The target is PA5475, an acetyltransferase from Pseudomonas aeruginosa. The site combines a long loop near its N-terminus with neighboring strands and a charged helical patch.

Target sequence: MSNVQNASRSSAFAAVEGDHWVESLDDGRHVLIRPLREEDRERERQFINRLSPATRHFRFLGEIKEASPALLDQLMDIDYQQSMAFVALVHEDGELREVGISRYAACCEEGQCECAVTIADDYQGLGLDAVLMRHLIDVARRNGFRQMYSVDSAANRAMRDLCCALGFVGQRDPDDSTQVIHRLAL

The starting minibinder, 65 residues long: MTNKELVEKAREALKEYLAERGEDFDDYAVFFEIIGMGEYAEFHVYLKKKGEPSQNLYHEVDVNN

The two are predicted to dock like this:
Amino acid sequence: MSNVQNASRSSAFAAVEGDHWVESLDDGRHVLIRPLREEDRERERQFINRLSPATRHFRFLGEIKEASPALLDQLMDIDYQQSMAFVALVHEDGELREVGISRYAACCEEGQCECAVTIADDYQGLGLDAVLMRHLIDVARRNGFRQMYSVDSAANRAMRDLCCALGFVGQRDPDDSTQVIHRLAL
Amino acid sequence: MTNKELVEKAREALKEYLAERGEDFDDYAVFFEIIGMGEYAEFHVYLKKKGEPSQNLYHEVDVNN
């Protein structure tokens, strides 16, 4: 029946399966999408620190001026099962730069995870948010979650449009009318 | 060897790899990533043929030859 070892290794290259993709943006540019790794810590710090105040506000629902070591410790604490993150990377000046990230973490409620997505200001409007979220949603389903949600500013039109396109249903937060809770059945 | 020199060696190896398979390097979107530090750094190459869907895999590259 099966041909157990059909994969072959060239002398210079060995194919490895994983959650790694090269994706096209709406303007024809390409990005590398892969799981967040510990070696991305400095990339993550620079990504957060380079966000405009408005974009940082929508991500953190508050005011931070820079990524503290404690915040980075929290953001880098990923186990790829109960918490997950995908980064989008581009080549810039001979180095990799993070230009987007999607993430989820299990919450206290059974089968539920909370998600967030953030795109660098110069990469917004190119479909990158949808790409990052689709990969995240696929992993959340594989890992057995039944619902994904986000809590977003009611003023964040880009997030509402994204959530609508992905099939989330939005409801104004009963505990804070400046926020919307978006929910997706997985 | 510098990271620039490693990337250039990996690029040349990729061109040869593709040519052996009847493929043109210029038909691909390519990312190179160095994982780790020093002489034990790993080299990963990510490929997407332009006009085709992305595949869920990457290539480890031996740049020591």

The binder's first helix rests against target F13, its first strand reaches across the target's strands, and its third strand pairs with the long loop. Each step mutates the parent, meaning the best design so far. All structures and binding changes here are computed, not measured.

## Step 1: K48Y and N56T

What happens to binding with K48Y and N56T? It likely goes up. In the second strand, Y48 keeps the lysine's contact with target V22. Loop residue 56 trades hydrogen bonds to the backbone of target G18, D19 and H20 for backbone pairing with V16 and a hydrogen bond to H20. The binder shifts, and its K4 gains a salt bridge to target D93. Either mutation could be responsible, and both carry forward.

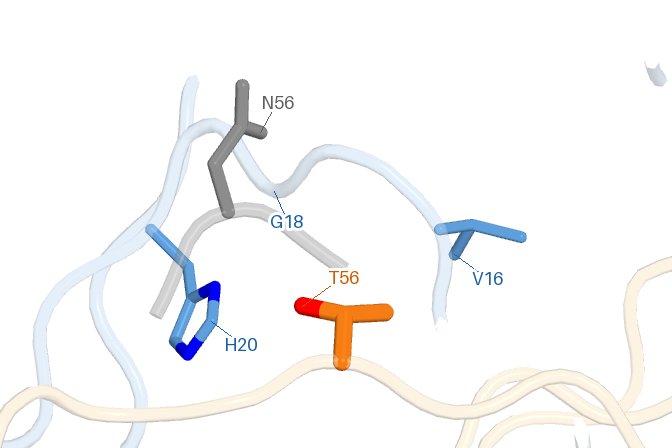
N56T near target V16, G18 and H20 (blue), with the old side chain gray, the new one orange, and the old binder overlaid on the new pose. In every panel, a dashed line is a polar contact in that particular model; the text counts only contacts that most of the models share.

## Step 2: T56R

Is predicted binding lower or higher after T56R? Higher. Arginine keeps the backbone pairing with target V16, touches G18 and hydrogen bonds to the backbone of E17. This fuller hold on the loop may outweigh the like charge of nearby target R37 and the loss of salt bridges to target D93 and R43. R56 joins the parent.

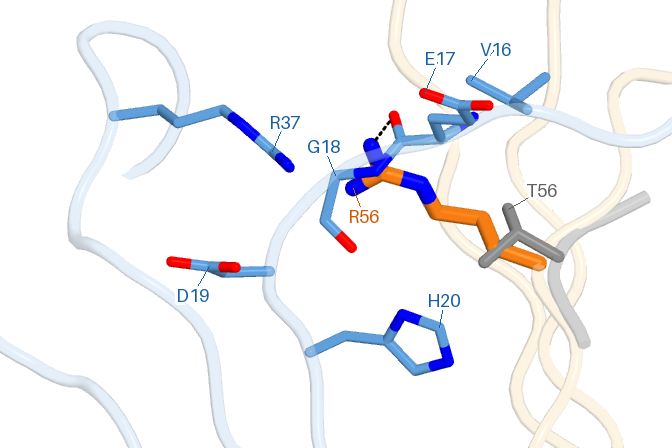
T56R with target V16 through H20 and R37.

## Step 3: V7L and E33I

Is binding lost with V7L and E33I? Yes, it is predicted to decline sharply. Binder V7, in the first helix, only grazes target G94, whereas first-strand E33 forms salt bridges with target R34 and R37. Isoleucine cannot replace those, making it the likelier culprit, but the variant has no reliable model to check. The parent stays.

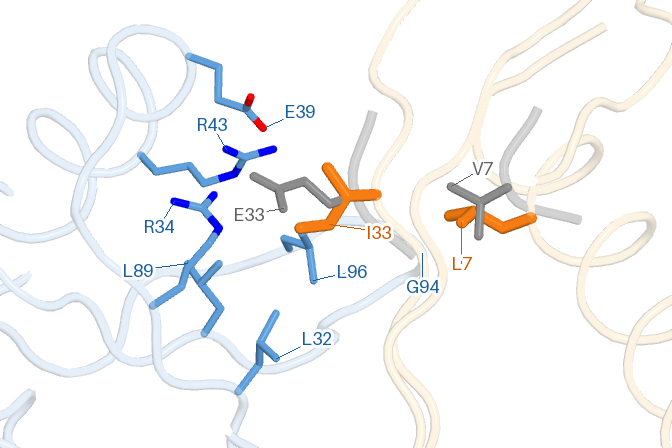
E33I and V7L with target R34, R43, G94 and L96.

## Step 4: R56D and H59Y

Would R56D and H59Y be a setback for this binder? Yes, predicted binding worsens greatly. The short, acidic D56 pairs with the backbone of target G18, giving up arginine's bonds to V16 and E17. In the third strand, Y59 still touches target F13 but lacks histidine's hydrogen bond to A12. The binder shifts, and either loss could matter. Neither mutation is kept.

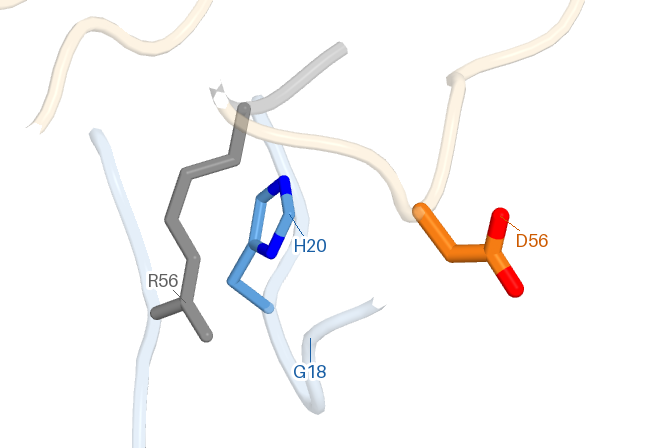
R56D beside target G18 and H20, with the old binder overlaid on the new pose.

## Step 5: K4E and L57R

What are K4E and L57R likely to do to binding? Likely diminish it a great deal. Third-strand L57 lies against target F13, A14 and A15; arginine leaves that nonpolar patch for a backbone hydrogen bond with H20, and binder R56 loses target V16. In the helix, E4 puts a negative charge beside target D93. Both changes plausibly hurt, and both are discarded.

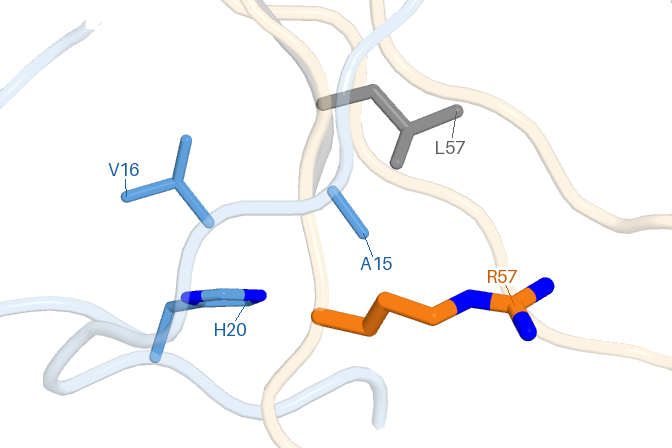
L57R near target A15, V16 and H20, with the old binder overlaid on the new pose.

## Step 6: N3P, E42T and Y58K

True or false: N3P, E42T and Y58K would boost affinity. True, predicted affinity goes up. Helix residue 3 still touches target E95, and second-strand residue 42 has no lasting contact before or after. In the third strand, K58 moves the backbone pairing from target A14 to V16 and adds a salt bridge to D19, despite nearby R37. As the binder shifts, its R56 moves to target H20 and its E33 regains target R43. The lysine looks influential, but is not tested alone. All three carry forward.

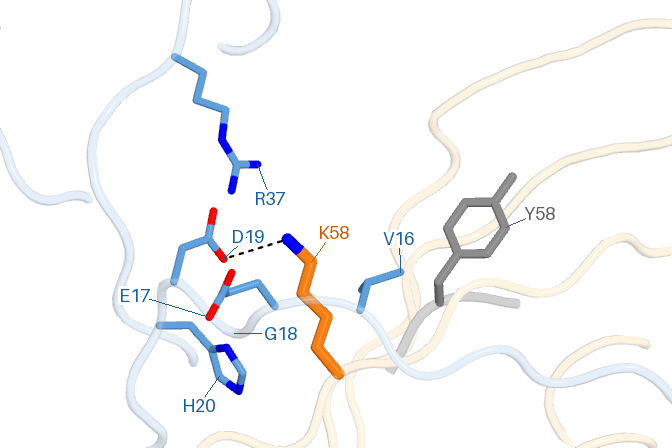
Y58K with target V16 through H20 and R37, with the old binder overlaid on the new pose.

## Step 7: L14I

What happens to binding in the L14I variant? It likely goes far down. From the first helix, L14 presses against target F13. Isoleucine merely brushes target V4, and the shifted binder's A13 loses F13 too. Branching closer to the backbone may spoil the fit even at the same size. The parent keeps leucine.

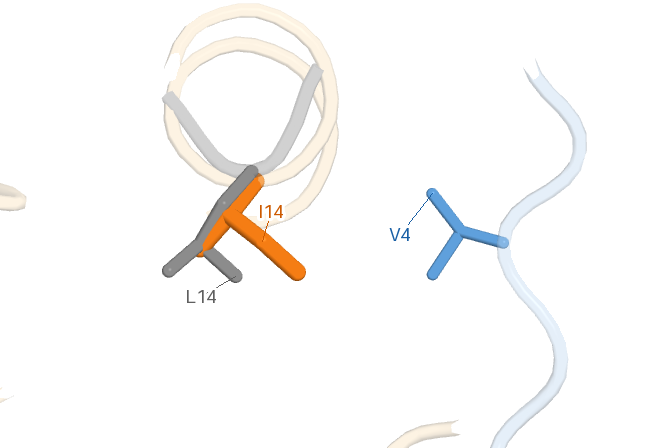
L14I and target V4, with the old binder overlaid on the new pose.

## Step 8: E33W

Is binding lower or higher after E33W? Much lower, by prediction. Binder E33 now bridges target R34, R37 and R43, although acidic E39 and D40 are close. The tryptophan variant cannot be placed reliably and is dropped. Together with step 3, this suggests the arginine cluster needs a negative partner.

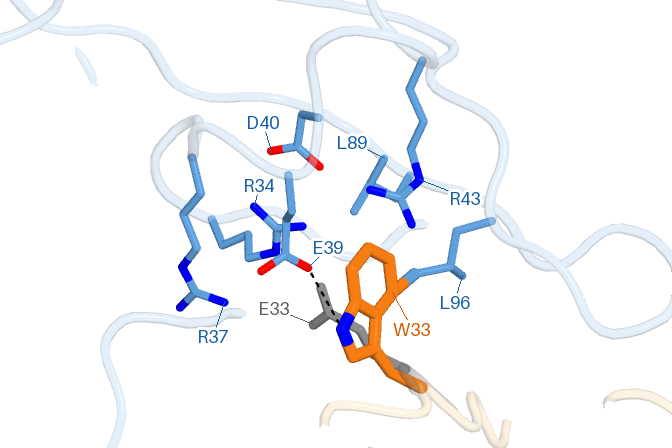
E33W among target R34, R37, E39, D40 and R43.

## Step 9: R56M and E60Y

Is binding lost with R56M and E60Y? Yes, a steep decline is expected. M56 finds contacts with target H20, V22 and L32 but loses arginine's hydrogen bond to the H20 backbone. Third-strand residue 60 stops pairing with target A14, and the binder's A13 and L14 slip off target F13. The new nonpolar contacts apparently cannot compensate, so the parent stands.

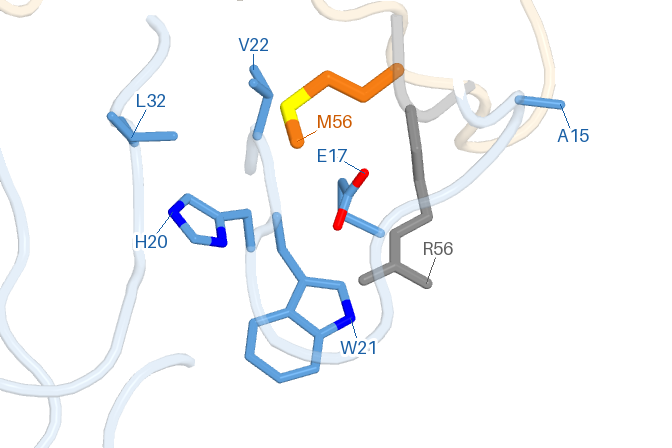
R56M near target H20, W21, V22 and L32, with the old binder overlaid on the new pose.

## Step 10: Y17I and R56Q

Would Y17I and R56Q be a move backward? Yes, modelled binding is far worse. In the helix, I17 keeps tyrosine's contact with target F13 and adds R9. Q56 trades arginine's bond to target H20 for bonds to V16 and V22, while binder K58 loses its V16 pairing. With gains and losses mixed, the contacts do not clearly explain the drop. Both mutations are set aside.

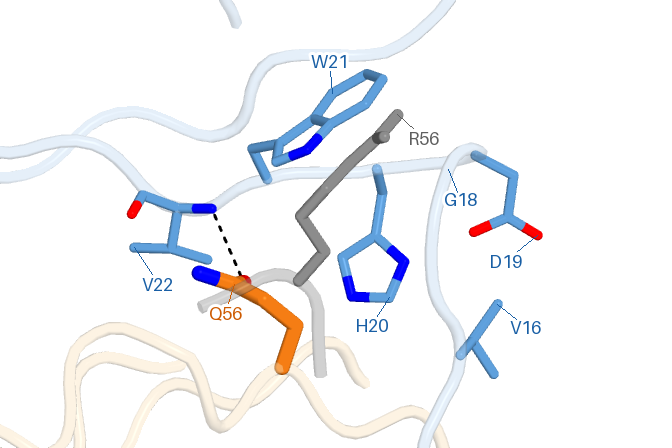
R56Q with target V16 and G18 through V22.

## Step 11: F32L

What's F32L likely to do to binding? Likely weaken it severely. This first-strand position keeps its backbone hydrogen bond to target H91, but leucine loses the ring's packing against that histidine. The binder shifts, and its R56 and K58 lose hydrogen bonds to the target loop. F32 may therefore steady the whole arrangement, and it stays.

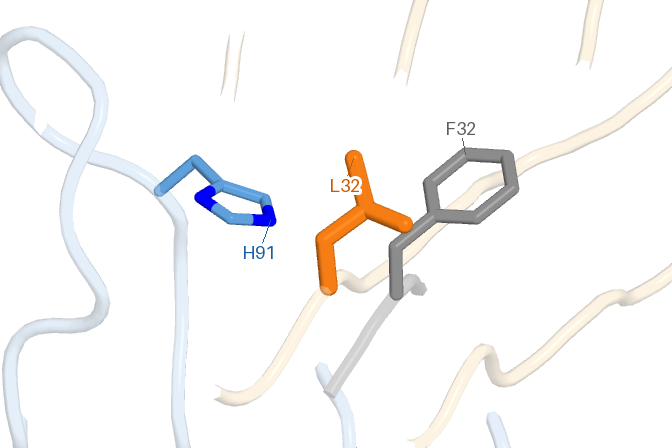
F32L beside target H91.

## Step 12: A29M and R56K

True or false: A29M and R56K would raise affinity. False; predicted affinity plunges. First-strand A29 sits against target H30, where methionine may be too large. Lysine keeps the charge of R56 but may not reproduce its broad contact with target G18 through W21. No dependable structure emerges to test either idea, and the parent is unchanged.

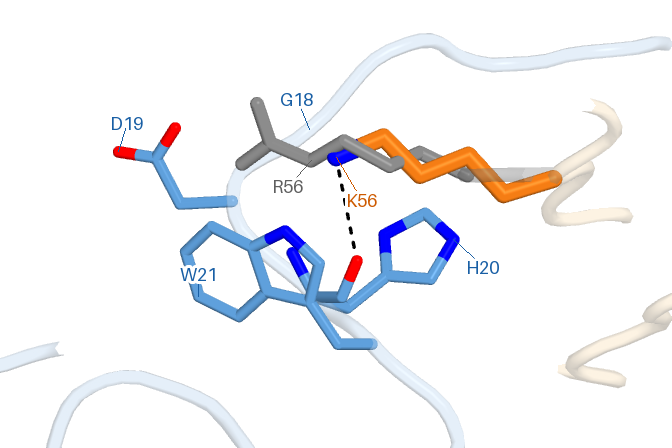
R56K with target G18, D19, H20 and W21.

## Step 13: L14W

What happens to binding with L14W? It likely goes down, though less drastically than with isoleucine. Tryptophan loses leucine's contact with target F13 and finds no stable replacement. The binder shifts, again pulling its A13 off F13. Shape seems to matter more here than nonpolar bulk, and L14 remains.

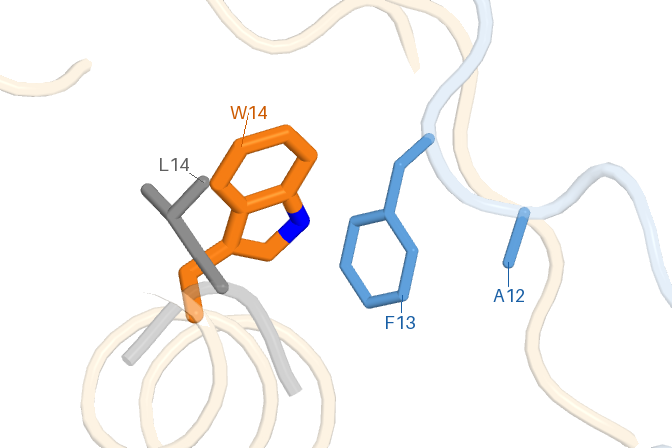
L14W near target A12 and F13.

## Step 14: F31L and F32N

Is computed binding lower or higher after F31L and F32N? Far lower. First-strand F31 nestles among target V22, H30, V31, L32, H91 and L96. Leucine may underfill that space, while asparagine removes the neighboring ring that mattered in step 11. The variant's placement is uncertain, and neither mutation survives.

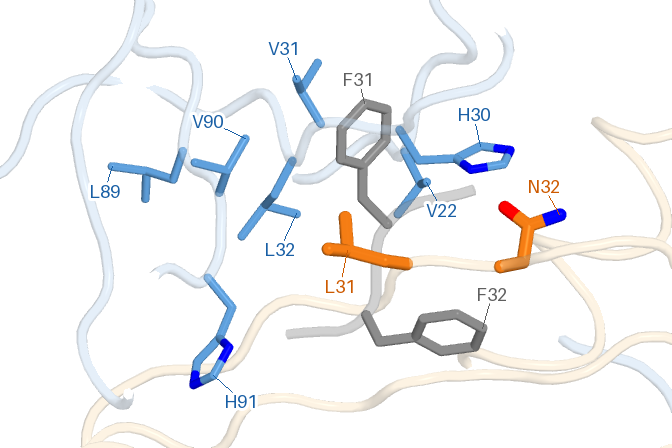
F31L and F32N with target V22, H30, V31, L32 and H91.

## Step 15: L14P, F31I and V61M

Is binding lost with L14P, F31I and V61M? Yes, the prediction falls heavily. Binder L14 and third-strand V61 both touch target F13. Proline may distort the helix, methionine may crowd F13, and isoleucine lacks the flat ring of F31. With three mutations and no trustworthy model, the cause stays open. All are discarded.

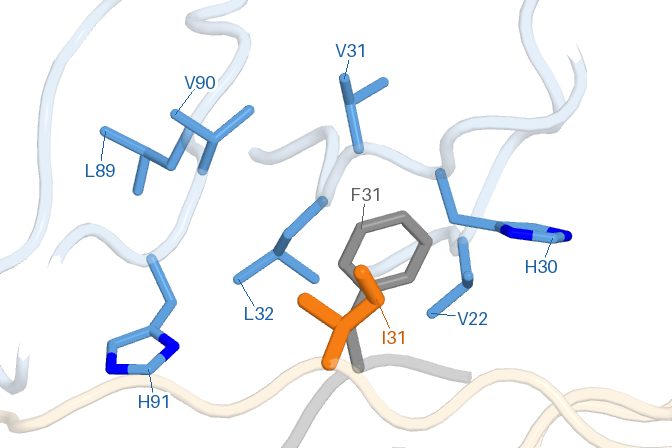
F31I with target V22, H30, V31, L32 and H91.

## Step 16: V30Q and K58M

Would V30Q and K58M set this binder back? Yes, expected binding worsens substantially. First-strand residue 30 only skims target H91 either way. M58 still touches target V16 but loses the backbone pairing there and the salt bridge to D19. That points toward a role for lysine's charge, though V30Q may contribute. The parent holds.

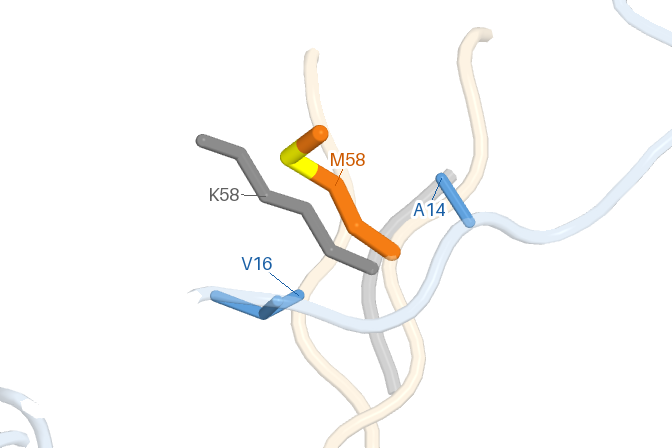
K58M near target A14 and V16, with the old binder overlaid on the new pose.

## Step 17: Y17R, F31W and F32A

What are Y17R, F31W and F32A likely to do to binding? Likely cut it sharply. The binder gives up the rings facing target F13 and H91, and puts a larger one into the space F31 fills by target V22 and L32. Lost packing and crowding are both plausible, but no convincing complex is predicted. None is retained.

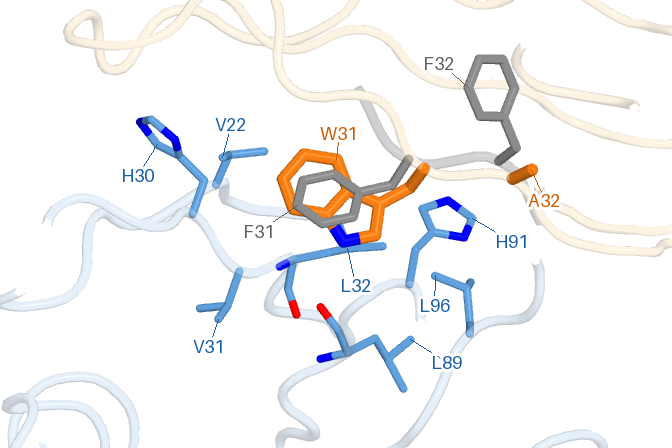
F31W and F32A near target V22, H30, L32 and H91, with the variant overlaid on the earlier design's pose.

## Step 18: F31M and V45A

True or false: F31M and V45A would improve affinity. False; computed affinity drops a long way. Flexible methionine may substitute poorly for the ring against the target's strands, and alanine shortens a second-strand side chain that touches target F13. The bound arrangement is too uncertain to confirm either, and both are rejected.

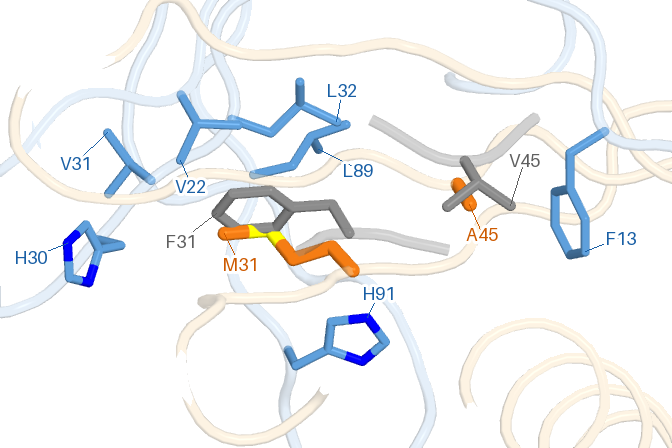
F31M and V45A with target F13, V22, H30, L32 and H91.

## The resulting design

The best design comes from step 6. It carries N3P, E42T, K48Y, N56R and Y58K, and is predicted to bind far better than the start, with a confidently modelled interface.

Its sequence: MTPKELVEKAREALKEYLAERGEDFDDYAVFFEIIGMGEYATFHVYLYKKGEPSQRLKHEVDVNN

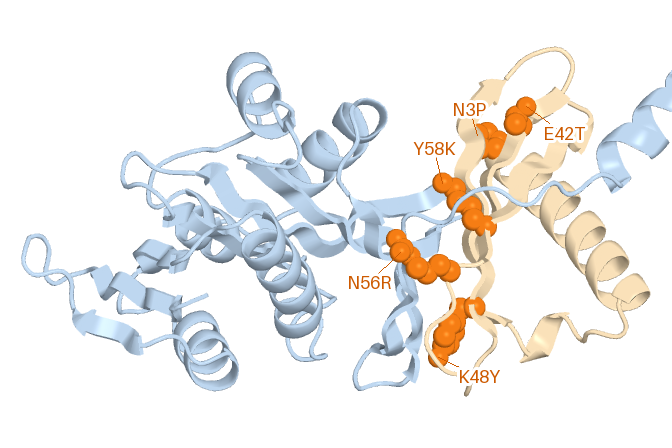
The final complex, with the target pale blue, the binder pale orange and side chains that differ from the start as orange spheres.

## What this target wants

Against the target's strands, the predictions favor phenylalanines at binder positions 31 and 32, followed by an acidic residue at 33 facing target R34, R37 and R43. Single mutations support F32 and E33; the case for F31 rests on its contacts and on combined mutations.

Around target F13, they favor a nonpolar cradle of binder A13, L14, Y17, V45 and V61, with leucine's shape particularly important. Along the rest of the loop, they favor backbone pairing through binder positions 58 and 60, an arginine at 56 that can hydrogen bond to the target backbone, and probably a lysine at 58 facing target D19.

The predictions argue against making position 33 nonpolar, replacing either phenylalanine, or disturbing the loop pairing. Even swaps that look mild, such as L14I and F32L, are best avoided, since each repositions the modelled binder and costs contacts elsewhere.